A nanobody against the flagellar protein FliT

The starting design was a nanobody (VHH) modelled against a largely helical face of FliT from Acidihalobacter. All structures and binding outcomes here were computed, and none was measured.

Target sequence: MQTRASRVDLLATLIRNARALLAEAARVSDWESLLAREEKLRHELSAVLADPIQSEEVAAVRIALQELLALNQQTVAIIENRMNEASSALQHVSLVQRAAQAYGHTANCSP

Starting nanobody, numbered sequentially: DVQLVESGGGLVQPGGSLRLSCAASESISGIPLLAWYRQGPGEQRELVAVISSGGITDYADSVKGRFTISRDNAKNMVYLLMSNLRPEDTAVYYCNRPENGPWGQGTQVTVSS

Modelled complex:
């Protein structure tokens, strides 16, 4: 009866990491590090979602993805504001586009 | 390891209400997903409601509009407010992290006409 790592456990870990990143984004100015970590989270999420979603996990996966999307939107908004304060770099649009693509794919896991 | 203990079950008439409580032994503020499940006689355990650390909720179709899940991180509590109860809601109710064992003893809810 030993618990083993499941997709929902992996998603919970990603939520924890996304919350930590959001907290750090509010406190630090190292934009390259923040952007790199946001991209790493996106890749890890894609890997967790590579296999088909099973019916018994759909509700938990959907809620986890909604939480991850909400955290990502807040983090990106903070990063964009910090970059605008330091310089007017339009590269912020590319970051928002990549995040939207990753989370947009997962929003279709509703049967 | 967080221990989750259910309470608040009982015998109610159809149309009645109950609030189930789930007490955690440690802080739940860092737990991303918490849920209520139920298991009726001879049935498989099923997800009833789930809540994220950000307060996002979802419900089984059979209970939407009648049940409300909530969490109070300051008190380390998870709640399930059940309204307009029906005989088919009779079950042992469990609080846990989704797809995580082991399960507690649960709390019995019996809706009897």
């Amino acid at each position: 009866m030993q618990t083993r790592a499941s997709r929902v456990d992996l998603l919970a870990t990603l939520i924890r990491n996304a919350r930590a990143l959001l907290a750090e984004a509010a406190r630090v100015s190292d934009w390259e590090s923040l952007l790199a970590r946001e991209e790493k989270l996106r890749h890890e999420l894609s890997a967790v979602l590579a296999d088909p979603i099973q019916s018994e996990e759909v509700a938990a996966v959907r809620i986890a993805l909604q939480e991850l999307l909400a955290l990502n939107q807040q983090t990106v908004a903070i990063i964009e504001n910090r970059m605008n304060e330091a310089s007017s770099a339009l590269q912020h649009v590319s970051l928002v586009q990549r995040a939207a693509q990753a989370y947009g794919h997962t929003a279709n896991c509703s049967p | 390891d967080v221990q989750l203990v259910e309470s608040g079950g009982g015998l109610v008439q159809p149309g009645g209400s109950l609030r189930l409580s789930c007490a955690a032994s440690e802080s739940i503020s860092g737990i991303p997903l918490l849920a209520w499940y139920r298991q009726g006689p001879g049935e498989q355990r099923e997800l009833v409601a789930v809540i994220s650390s950000g307060g996002i909720t979802d419900y089984a179709d059979s209970v939407k509009g009648r049940f409300t899940i909530s969490r109070d991180n300051a008190k380390n509590m998870v709640y399930l407010l059940m309204s307009n109860l029906r005989p088919e809601d009779t079950a042992v109710y469990y609080c846990n992290r989704p797809e995580n064992g082991p399960w507690g003893q649960g709390t019995q809810v019996t809706v009897s006409s």

In CDR1, P32 rested against target A12, I15 and R16, and L33 against target A64. In CDR2, V50, I56 and D58 gathered around target I63, with D58 also forming a salt bridge to target R62. S52, S53 and the G54 backbone hydrogen-bonded to target E67. In CDR3, P98 and E99 lay against target V8. Each candidate carried substitutions in the nanobody and was compared with the parent, the best design up to that point.

The first candidate was N100->T in CDR3, where the asparagine only grazed target D9. It would seem that the substitution left predicted affinity about where it was. The threonine made no lasting contact, suggesting that the original one had contributed little. The parent was kept.

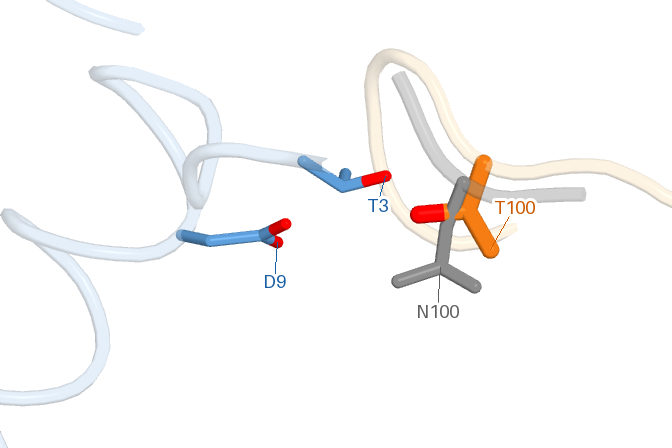
N100->T with target T3 and D9, showing the old side chain in gray, the new one in orange and target residues in blue. Throughout, dashed lines are the polar contacts of just the one model drawn; the text follows the consensus of the predictions, so the two can differ.

P32->K + N100->H replaced both the proline lying on target A12, I15 and R16 and the asparagine near target D9. The prediction was much worse binding, and the pair was dropped. The model found no reliable placement for this candidate. A lysine beside target R16 could have been repelled, although the two substitutions were not separated.

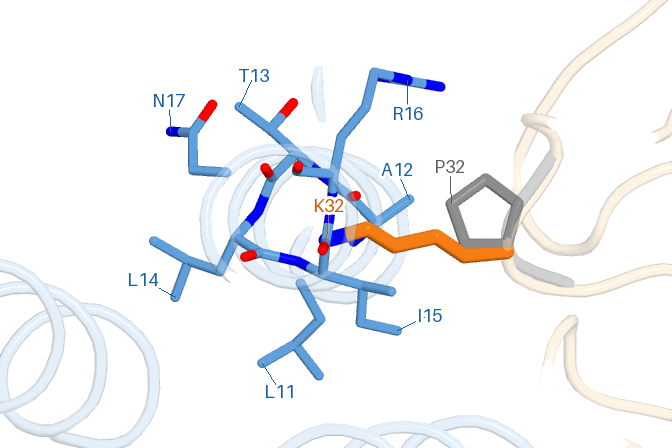
P32->K, overlaid on the parent's pose, with target residues including A12, I15 and R16.

E99->P removed a CDR3 glutamate that touched target V8 and lay near the like charge of target E57. This variant was predicted to be less able to bind and was set aside. Its position on the target was uncertain. Proline lacks a backbone NH and restricts loop shape, which may have outweighed any relief of repulsion.

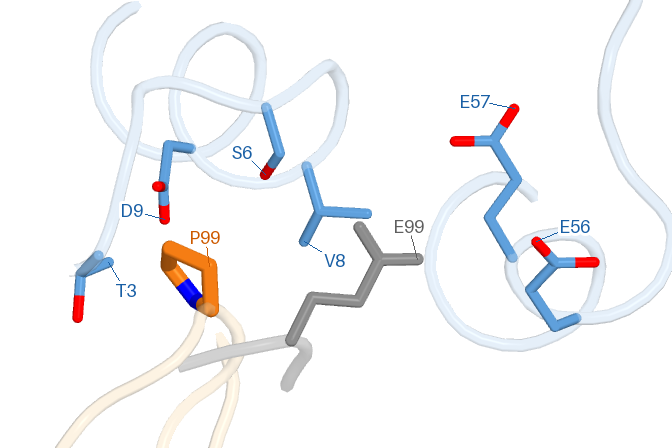
E99->P, overlaid on the parent's pose, with target residues including V8, D9 and E57.

G54->D added a side chain to the CDR2 glycine whose backbone bonded to target E67. Predicted affinity fell sharply, and the glycine stayed. No dependable binding mode emerged. The aspartate may have crowded the backbone contact, and it would also have put one acid beside another.

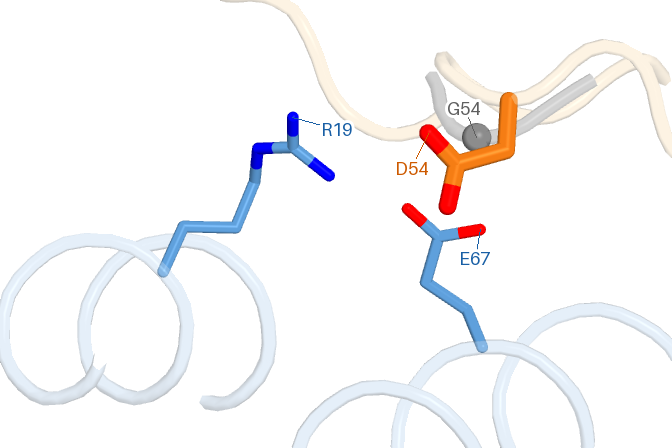
G54->D with target R19 and E67.

G101->F placed an aromatic ring at a CDR3 position with no stable target contact. The likely result was no change in binding, so the parent remained. The ring found no partner either. Nanobody E99 gained a hydrogen bond to target S6, apparently to little effect.

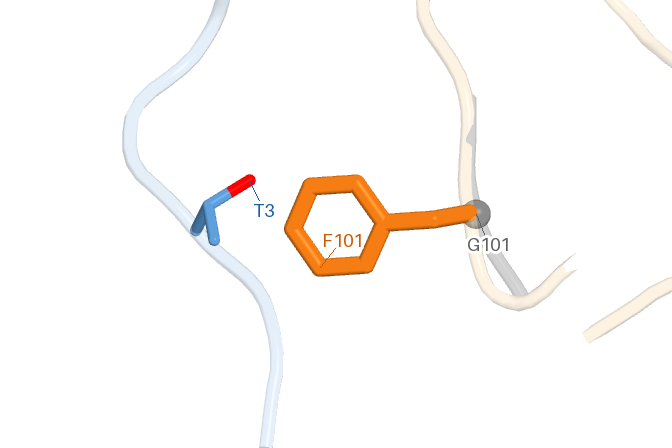
G101->F with target T3.

G54->I put an uncharged, branched residue in place of the glycine bonded to target E67. The model rated this variant far less able to bind, and it was discarded. It could not be placed with confidence. Since an acidic and a hydrophobic residue fared alike, the position probably needed glycine's small size or backbone freedom.

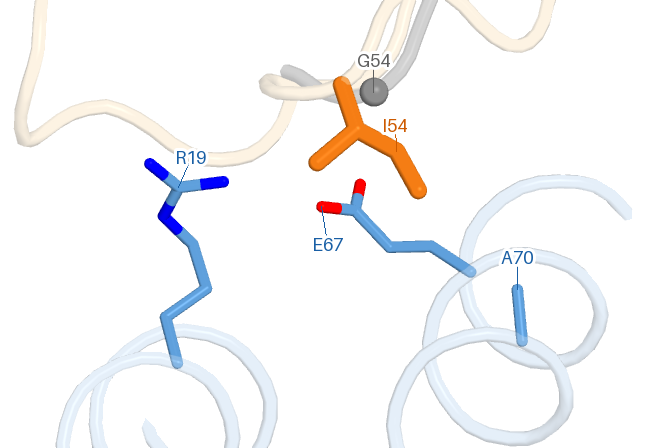
G54->I with target R19, E67 and A70.

P32->F exchanged the proline against target A12, I15 and R16 for a larger hydrophobic residue. Affinity appeared lower in the prediction, and the proline was retained. The pose was unresolved. Hydrophobicity alone seemed insufficient here, perhaps because the compact proline ring both fitted the helix surface and shaped CDR1.

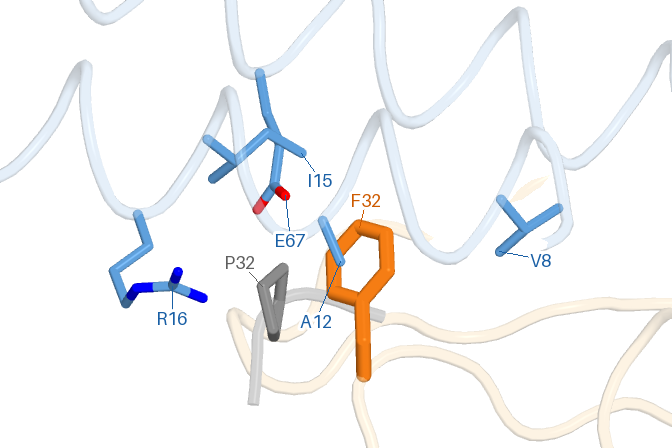
P32->F with target residues including A12, I15 and R16.

G30->S + D58->S altered a CDR1 glycine that brushed target R16 and the aspartate that paired with target R62 and touched I63. Weaker binding was expected, and neither substitution was kept. The model did not settle on an arrangement. Loss of the salt bridge was a plausible cause, but a cost at position 30 could not be excluded.

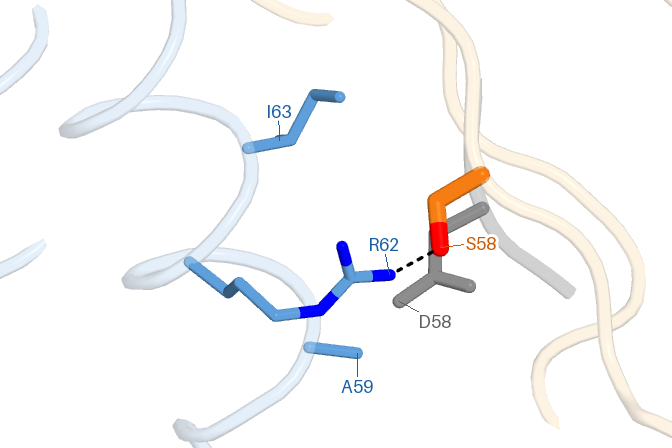
D58->S with target A59, R62 and I63.

S53->V + I56->R changed two CDR2 residues. The serine had hydrogen-bonded to target R19 and E67, and the isoleucine had lain along target I63, Q66 and E67. This variant was predicted to bind better and became the parent. V53 now leaned on target R19 and E67, while R56 kept the contacts with target I63 and Q66 and formed a salt bridge to E67. Arginine probably suited a site that offered nonpolar surface next to an acid, though the gain could not be assigned to either substitution alone.

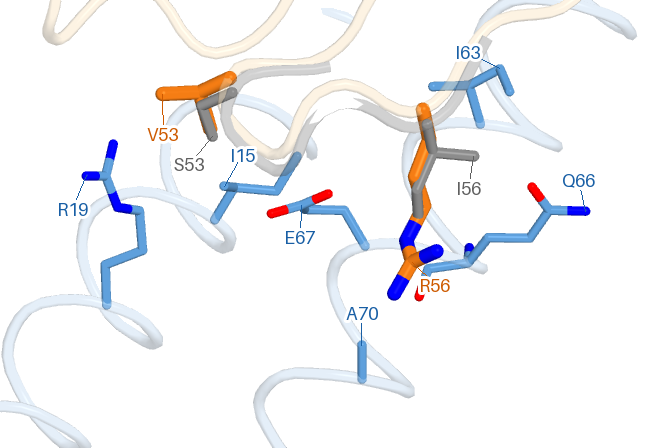
S53->V + I56->R with target residues including R19, I63, Q66 and E67.

L33->R replaced a CDR1 leucine that, in this parent, lightly touched target V8, I63 and A64. Modelled affinity was much lower, and the leucine stayed. No convincing complex was obtained. All three neighbours were nonpolar, so the arginine would probably have been partly buried with nothing to balance its charge.

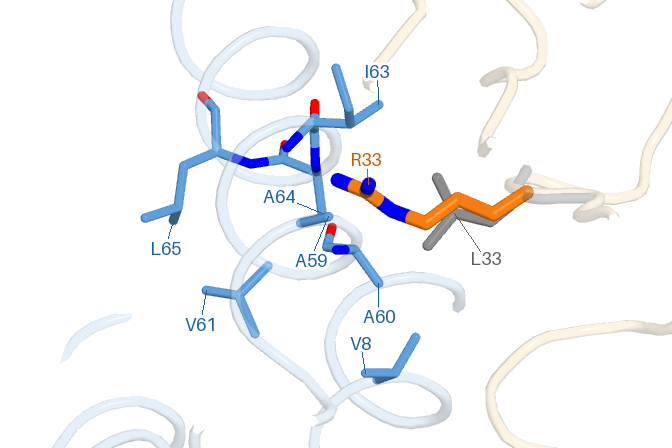
L33->R, overlaid on the parent's pose, with target residues including V8, I63 and A64.

G30->E introduced an acid where the glycine had only skimmed target R16. The forecast was better binding, and this candidate became the parent. E30 formed a salt bridge with target R19. The likely benefit was a charge partner for that arginine from a position that had contributed little.

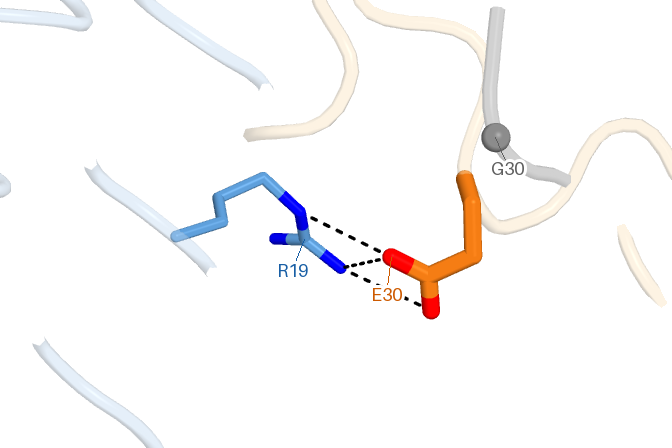
G30->E with target R19.

E30->D + P98->H shortened the acid paired with target R19 and replaced the CDR3 proline resting on target V8. The variant was predicted to be better able to bind, and both substitutions were carried forward. D30 preserved the salt bridge, and H98 lay against target D9 and hydrogen-bonded to it. That polar contact may have helped, but so may the shorter, less flexible acid, and neither was tested alone.

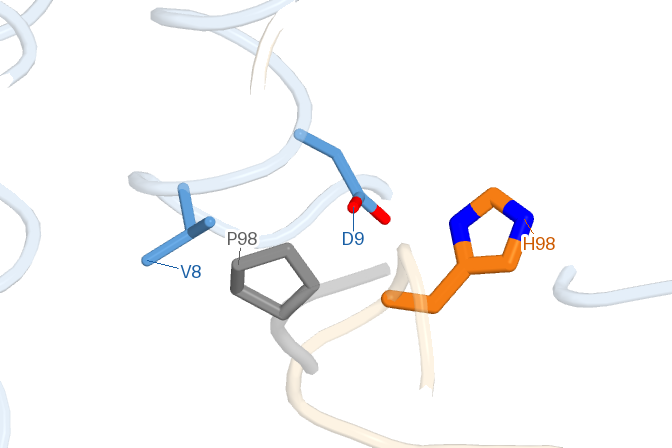
P98->H with target V8 and D9.

D30->V + P32->Y replaced the partner of target R19 and the proline on target A12, I15 and R16. Computed affinity dropped steeply, and the parent was unchanged. The candidate had no trustworthy pose. Valine could not form the salt bridge, and tyrosine resembled the phenylalanine that had scored poorly at position 32, so both may have contributed.

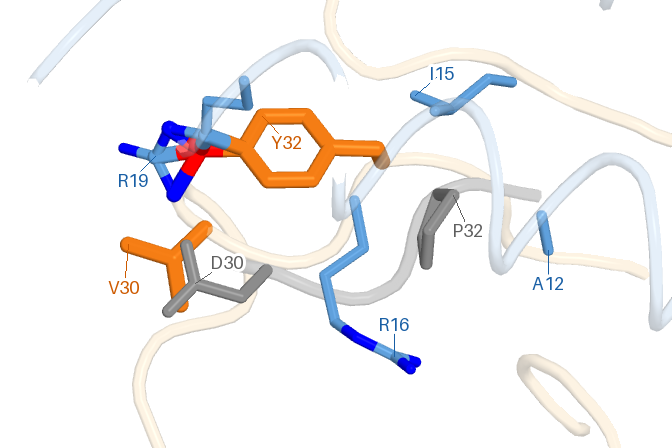
D30->V + P32->Y with target A12, I15, R16 and R19.

G101->Y returned to the CDR3 glycine, which still had no regular contact with the target. Binding was predicted to improve, and the candidate became the parent. The tyrosine itself made no steady contact, but the interface shifted. Nanobody H98 gained contact with target V8, and nanobody E99 moved from target S6 to A12 and formed a salt bridge with R16. Nanobody L33 and V50 lost their contacts with target A64 and A60, respectively. The effect was probably indirect, through loop shape. Phenylalanine had been neutral in an earlier parent, so the difference could reflect the hydroxyl or the intervening substitutions.

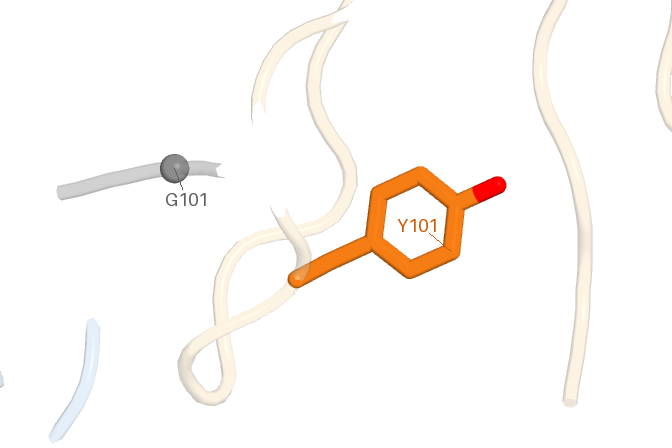
G101->Y, with the earlier nanobody overlaid on the new pose and no target residue close enough to be drawn.

I31->G removed a CDR1 side chain that made only slight contact with target R16. This variant was expected to be less able to bind and was not adopted. The glycine still grazed target R16, but the salt bridge from nanobody D30 to target R19 was lost. New contacts from nanobody L33 to target L11 and A64, and from V50 to target A60, apparently did not compensate. The isoleucine may have held the loop so that its acidic neighbour was in position.

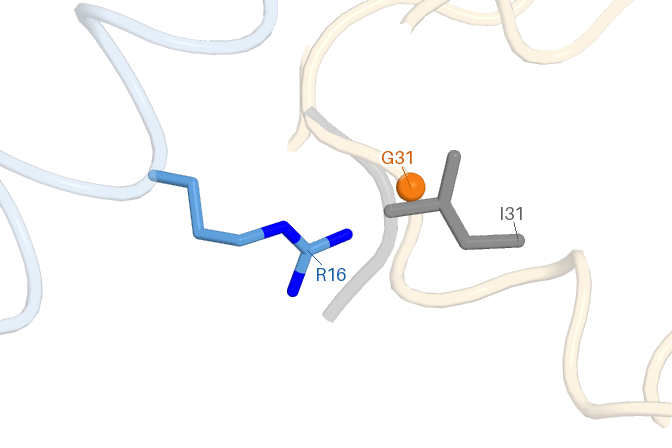
I31->G with target R16.

P32->S + E99->P replaced the proline on target A12, I15 and R16, along with a glutamate that now touched target A12 and T13, paired with R16 and bonded through its backbone to D9. Predicted affinity was far lower, and the parent was kept. S32 stayed against target A12 and I15 and hydrogen-bonded to the A12 backbone, while P99 touched only target V8. Nanobody H98 and N100 gained hydrogen bonds to target D9, and V50 reached target A60, but N100 lost target A5. Neither new residue engaged target R16, a plausible reason for the decline, although their shares could not be separated.

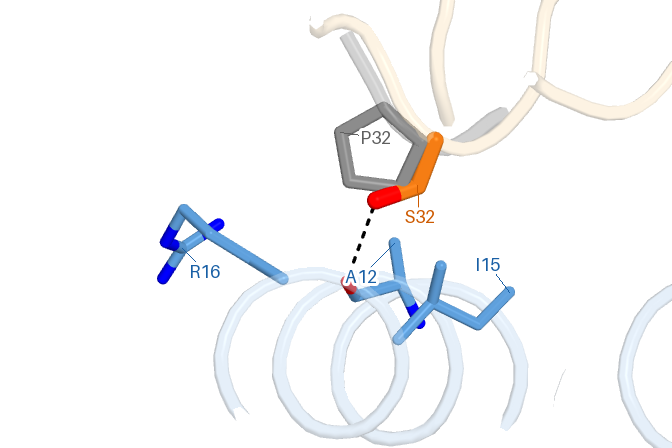
P32->S with target A12, I15 and R16.

The best design overall was the G101->Y candidate, which differed from the start by G30->D + S53->V + I56->R + P98->H + G101->Y. It was predicted to bind far better than the starting nanobody, and its interface was modelled with confidence.

Final sequence: DVQLVESGGGLVQPGGSLRLSCAASESISDIPLLAWYRQGPGEQRELVAVISVGGRTDYADSVKGRFTISRDNAKNMVYLLMSNLRPEDTAVYYCNRHENYPWGQGTQVTVSS

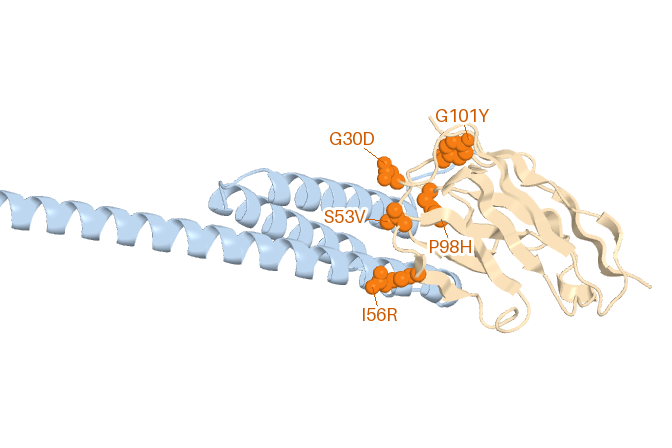
The final complex, with the target in pale blue, the nanobody in pale orange and side chains that differ from the start as orange spheres.

Overall, the predictions favored a binder that covered the target's nonpolar patches and supplied partners for the surrounding charges. Nanobody P32 and L33 covered target A12 and I15, while L33, V50 and framework L47 between them covered target A59, A60 and I63. Acids at nanobody positions 30, 58 and 99 paired with target R19, R62 and R16, respectively. Target E67 was held by nanobody S52, the G54 backbone and R56, with V53 alongside. In CDR3, H98 lay against target V8 and D9, and the backbones of E99 and N100 bonded to D9. Away from direct contact, the predictions favored keeping isoleucine at 31 and, in the later parent, tyrosine at 101.

The predictions argued against side chains at nanobody position 54, a positive charge at 33, glycine at 31 and proline at 99. Every candidate that replaced P32 or removed an acid paired with a target arginine was also predicted to bind worse, although most of these carried a second substitution.